# Fitting a nanobody to an HTH domain

A methionine lies on one helix of our target, a greasy side chain among charged and polar neighbors. The target is an HTH domain-containing protein from Enterobacterales, and the binder is a nanobody. Every structure and binding effect you will meet is computed, not measured.

Target: MASRRKSELEQMVIEVLKRSKEPLSLLKITEKIIEVAPSLLRGATPSNSLYSIIYKREKRREADGDAAVFLRLNKGRLVYYTLADKKK

Starting nanobody: QVQLVESGGGVVQAGGSLRLSCAASGSSFDIIFAAWYRQAPGNVRRLVAAISISRNKPNYEDSVRGRFTISRDNAENTVSLQMNSLKPEDTAIYYCNVVYADTVTGEITSSWGQGTQVTVSS

Folding the sequences together gives this model.
């Protein structure tokens, strides 16, 4: 059963961002997760899968009235992620 | 680096139980994610069970759900897999995998145990 793999995947994203000195693109986050825990991300488009999971989990938090976990930052046409409590 | 020592494997009759243990040792590390994988002859290594540092909700492969339980002891830096109602199909080499962060540098990496054989006879 892979249903709880999504929550482990999100927790891994949080740990990667927590320890990063700077916001990261989805590509960079995806590369790190594949390096250390490849079973969490499989398929032809792993960064799209990661985006979908993050998006759905944030939408669920929003609907439940819970605080966001991630912050999306735009620098020109590029999108980066950091933790909401870092906000820099 | 973090060293992993696996124990608890062996030969058991179908219907029996085994408890695998994986002790992590090293300096200045936080375990982020831990898992047990298994590899049967001629097959790729596949995830069996996983647990993260901040969650009480383990993840299991469907074929072991309800029979296997993964647990962590943070004080001992030990990850265990309780295997009940064992079947011949559970025969494999079981590997412990730990993803950890170096608390000094922040570097995230992983370590693997050498594997422990589990053989379930009918």

Numbering runs sequentially along each chain, with no antibody scheme. That methionine is target M12, initially touched by binder I32, F33 and V99. Each round modifies the working design, our best so far.

## 1. S52M

Binder S52, in CDR2, only grazes target Q11. With methionine there, the starting design is predicted to be far outperformed. M52 packs against target E8, Q11 and M12, probably filling space that serine leaves empty. We keep it.

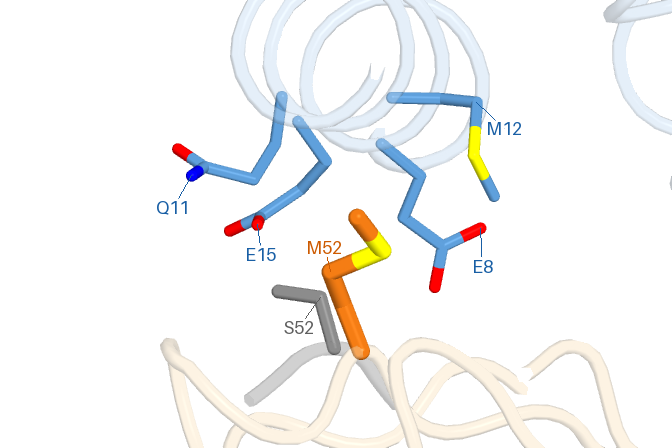
S52M near target E8, Q11, M12 and E15, with the old side chain gray, the new orange and the target blue. Each close-up shows one of several predicted models, with close polar atoms joined by dashes; only those that persist from model to model count as bonds in the text.

## 2. S54D

Binder S54 hydrogen-bonds to target Q11. After S54D, the modelled binder holds on more loosely than the working design. The bond is gone and the aspartate sits near target E15, so repulsion is a likely cause. Serine stays.

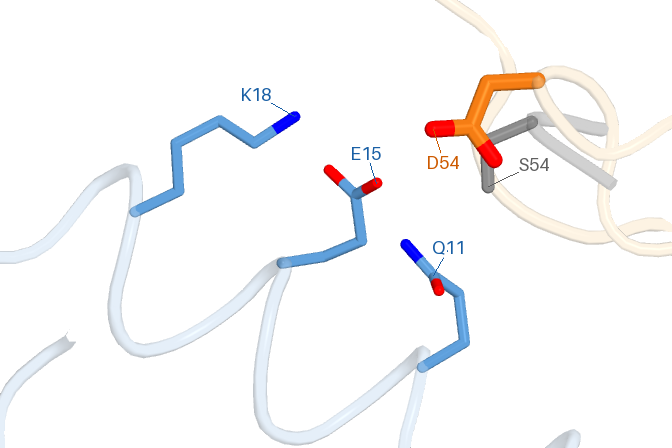
S54D beside target Q11, E15 and K18.

## 3. T109D

In CDR3, binder T109 just brushes target V36. The computed effect of T109D on binding is neutral. The aspartate approaches the like charge of target E35, apparently tolerable at this marginal position. We retain threonine.

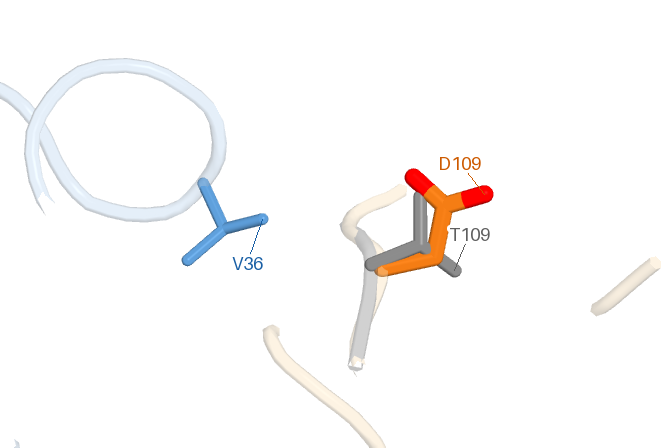
T109D with target V36.

## 4. S110T

Next door, binder S110 rests on target V36. The S110T variant keeps its predicted affinity. Threonine makes the same contact, and its extra methyl seems to add little, so serine remains.

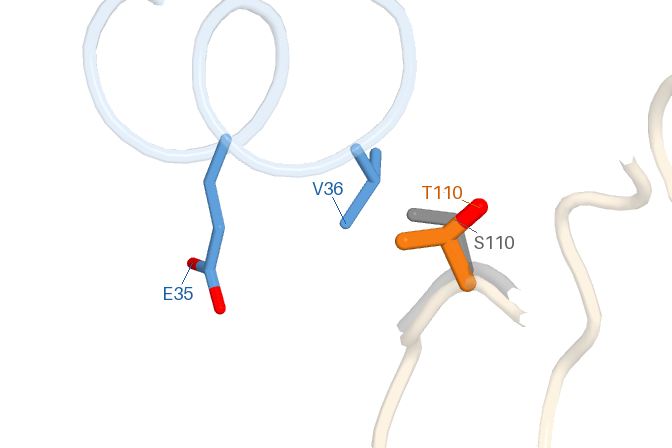
S110T near target E35 and V36.

## 5. I32V, R55N, K57L and I108L

Binder I32 touches target M12, E15 and R19, while binder R55 and K57 lean on target Q11 and R4, respectively. Binder I108 covers target V16, R19 and V36. Carrying these four swaps, the modelled complex appears less stable than the working design.

V32 keeps only target E15, N55 and L57 hardly reach the target, and L108 loses target V36. Thinner packing plausibly explains this, though we cannot blame one swap. All are dropped.

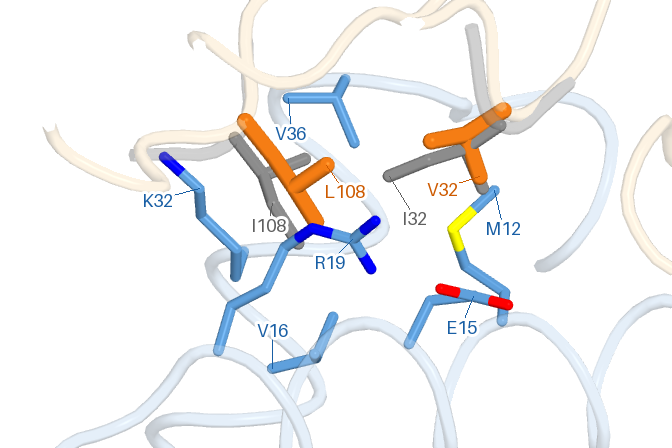
I108L and I32V among target M12, E15, V16, R19, K32 and V36.

## 6. A50R

Binder A50, in CDR2, scarcely reaches target E8. If A50R goes ahead, we expect the working design to be outperformed. Arginine forms a salt bridge with target E8 and packs on target L40, suggesting that both its charge and its length help. We adopt it.

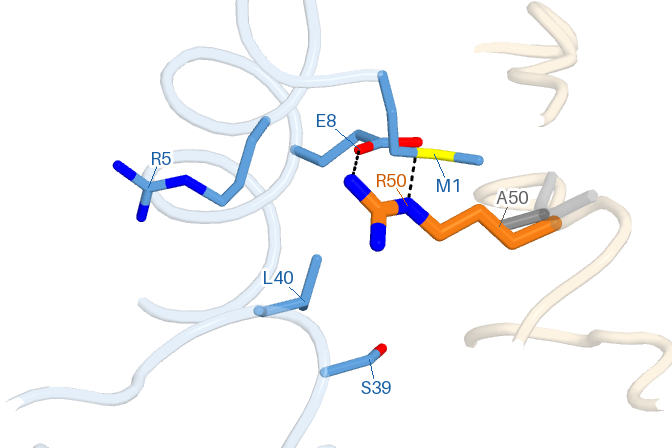
A50R amid target M1, R5, E8, S39 and L40.

## 7. I32L

Binder I32, in CDR1, lies against target M12, E15 and R19. After I32L, the binder is predicted to hold on more tightly.

Leucine keeps only target E15, so its own contacts don't explain the gain. Its shape may let neighbors settle: binder F33 now packs on target E8, binder V99 on target M12, and binder R55 hydrogen-bonds to target Q11. L32 goes forward.

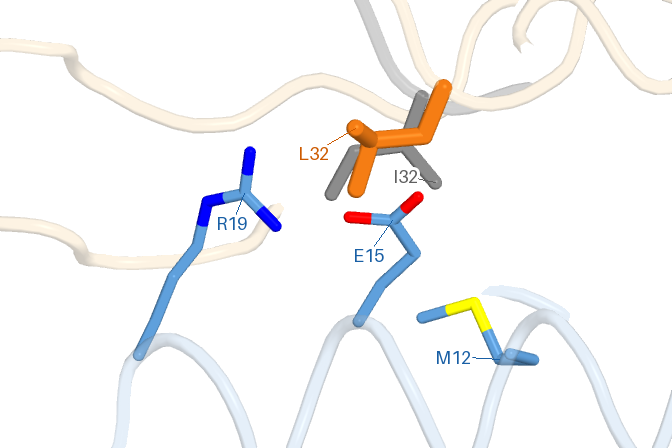
I32L facing target M12, E15 and R19.

## 8. N59K

Binder N59 packs on target R4 and E8 and hydrogen-bonds to the latter. The prediction for N59K is unfavorable.

Lysine does form a salt bridge with target E8, but the packing at this position goes, and binder Y37 and R50 lose their hydrogen bonds to target S39. The new bridge probably cannot repay those losses. Asparagine stays.

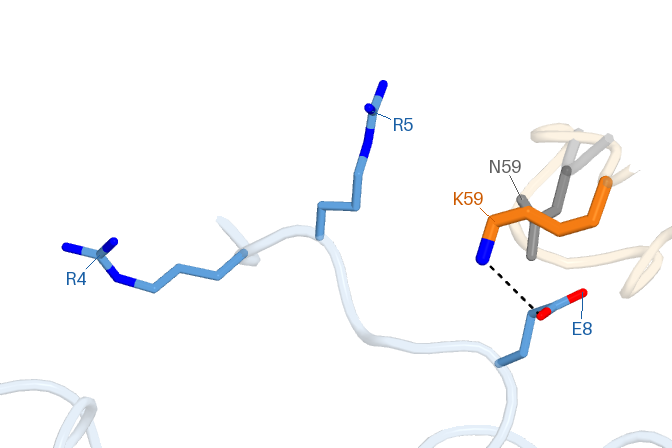
N59K near target R4, R5 and E8.

## 9. R50K, R55S, P58Q and S110G

Binder R50 engages target E8, S39 and L40. Binder R55 bonds to target Q11, the backbone of binder P58 bonds to target R4, and binder S110 touches target V36. The combined variant loses a great deal of predicted affinity.

The pose shifts. K50 makes no salt bridge, S55 and Q58 find no lasting partner, and G110 barely meets target V36. Lysine may be a poor substitute for arginine, but this round cannot isolate that. We discard the set.

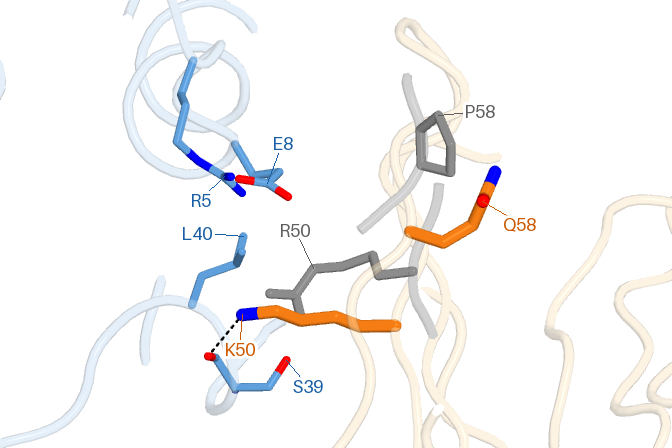
R50K and P58Q with target R5, E8, S39 and L40.

## 10. M52K

Binder M52 now packs on target E8 and Q11. Carrying M52K, the computed complex appears far less stable. Lysine keeps both contacts and adds a hydrogen bond to target S7, so contacts alone don't explain it. Perhaps burying a charge here is costly. Methionine remains.

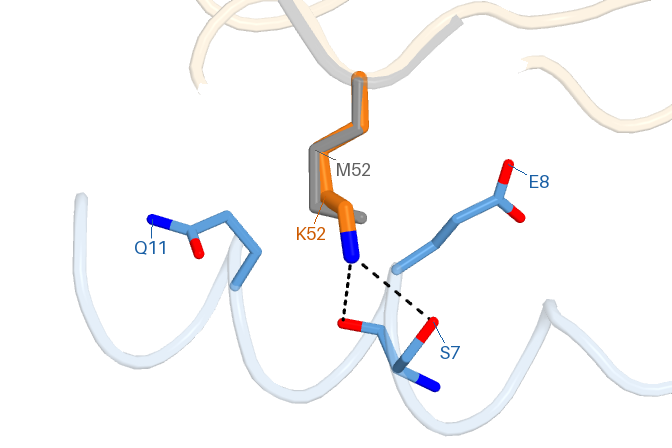
M52K beside target S7, E8 and Q11.

## 11. R50L

Binder R50 bridges to target E8, bonds to target S39 and packs on target L40. With R50L, the working design is predicted to be much the better binder.

The variant has no reliable pose. Leucine cannot make either polar bond, but neither could the earlier alanine, so its branched bulk may also fit badly. We keep arginine.

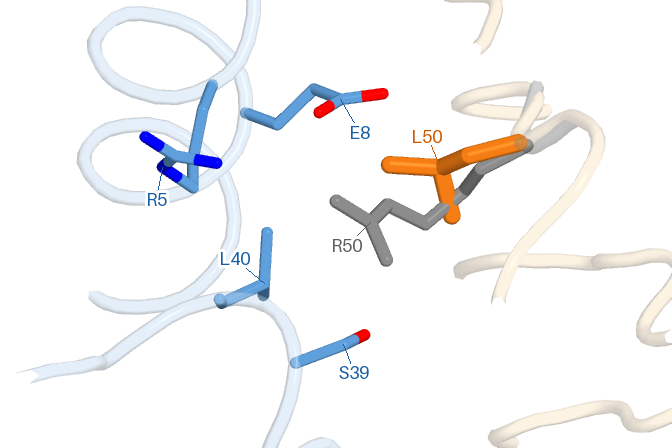
R50L, laid onto the earlier design's pose, with target R5, E8, S39 and L40.

## 12. D30S

Binder D30, which initially formed a salt bridge with target R19, now only skims it. After D30S, the modelled grip is about as tight. Serine makes no steady contact, suggesting this CDR1 position contributes little by now. D30 stays.

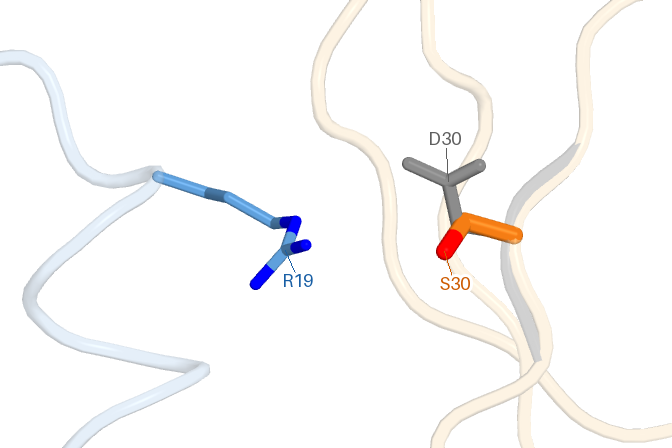
D30S with target R19.

## 13. F33L, R55Q, A101S and T109M

Binder F33 packs on target E8, Q11 and M12, and binder R55 bonds to target Q11. Binder A101 touches target R19, and binder T109 grazes target V36. Together, these swaps are predicted to be favorable.

L33 sits against target M12 and L40, a natural match of nonpolar side chains. Q55 bonds to the side chain and backbone of target S7 while packing on target Q11. S101 adds a hydrogen bond to target R19, and M109 stays peripheral. Better packing and new bonds may both help, but no swap earns individual credit. All four go forward.

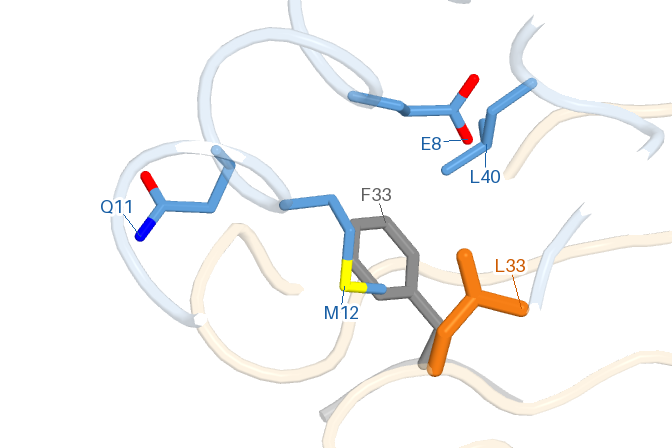
F33L among target E8, Q11, M12 and L40.

## 14. V99I

Binder V99, in CDR3, contacts target M12, V36 and A37. The V99I variant keeps its computed affinity. Isoleucine holds the first two and loses the third, while a few hydrogen bonds appear elsewhere. Either branched side chain seems to suit this patch, and we stay with valine.

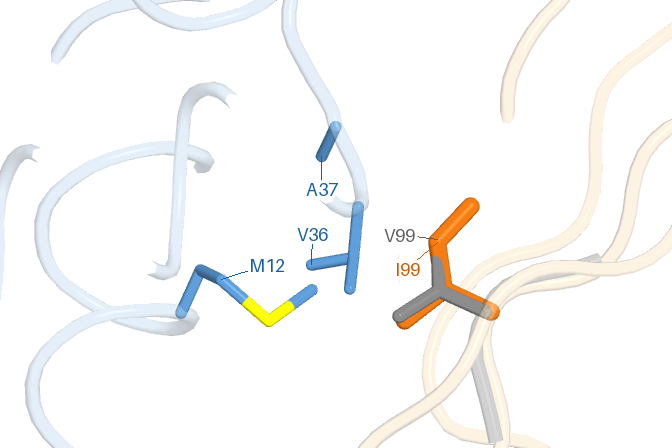
V99I against target M12, V36 and A37.

## 15. L32P, R50L, S54G and S101R

Binder L32 touches target E15 and R19, and binder R50 holds target E8, S39 and L40. Binder S54 rests on target Q11, and binder S101 bonds to target R19. Carrying these swaps, the complex is predicted to be far less stable.

No dependable pose emerges. R50L did that alone in round 11 and may suffice here, leaving the other swaps unjudged. None is kept.

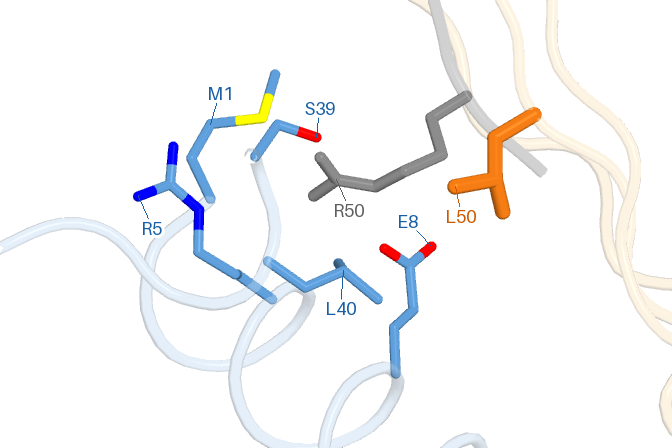
R50L with target M1, R5, E8, S39 and L40.

## 16. G106P

Binder G106, in CDR3, lightly touches target R19. If G106P goes ahead, the working design is expected to remain the better binder. Proline packs on target R19, but binder Q55 and N59 lose packing on target Q11 and E8, respectively. A stiffer loop may disturb the wider fit. Glycine stays.

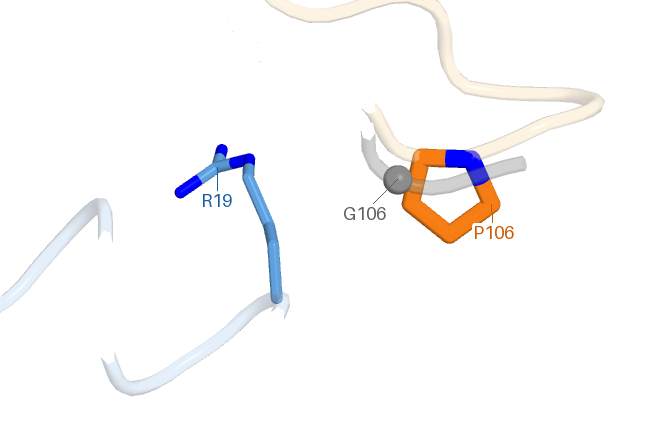
G106P beside target R19.

## What this target wants

Our best design comes from round 13 and carries I32L, F33L, A50R, S52M, R55Q, A101S and T109M. It is predicted to bind far better than the start, with a confidently modelled interface.

Final nanobody: QVQLVESGGGVVQAGGSLRLSCAASGSSFDILLAAWYRQAPGNVRRLVARIMISQNKPNYEDSVRGRFTISRDNAENTVSLQMNSLKPEDTAIYYCNVVYSDTVTGEIMSSWGQGTQVTVSS

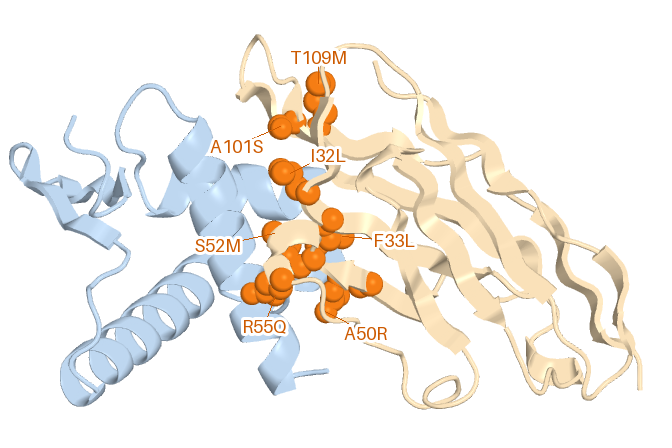
The final complex, with the target pale blue, the binder pale orange and side chains that differ from the start as orange spheres.

The predictions favor nonpolar cover over target M12, V16, V36 and L40, supplied by binder L33, M52, V99 and I108, with methionine at 52 the clearest single gain. They also favor leucine at binder position 32, and arginine at 50 to span target E8, S39 and L40.

Around that core, the favored design uses neutral polar side chains: binder S54 against target Q11, Q55 bonding to target S7, N59 to target E8, and S101 to target R19. Q55 and S101, like L33, are supported only as part of a group. Binder positions 30, 109 and 110 tolerate the single swaps tried.

The predictions argue against leucine at binder position 50, lysine at 52 or 59, aspartate at 54 and proline at 106. Above all, they favor putting charge where it fits: target E8 appears to welcome arginine from position 50, but not just any positive neighbor.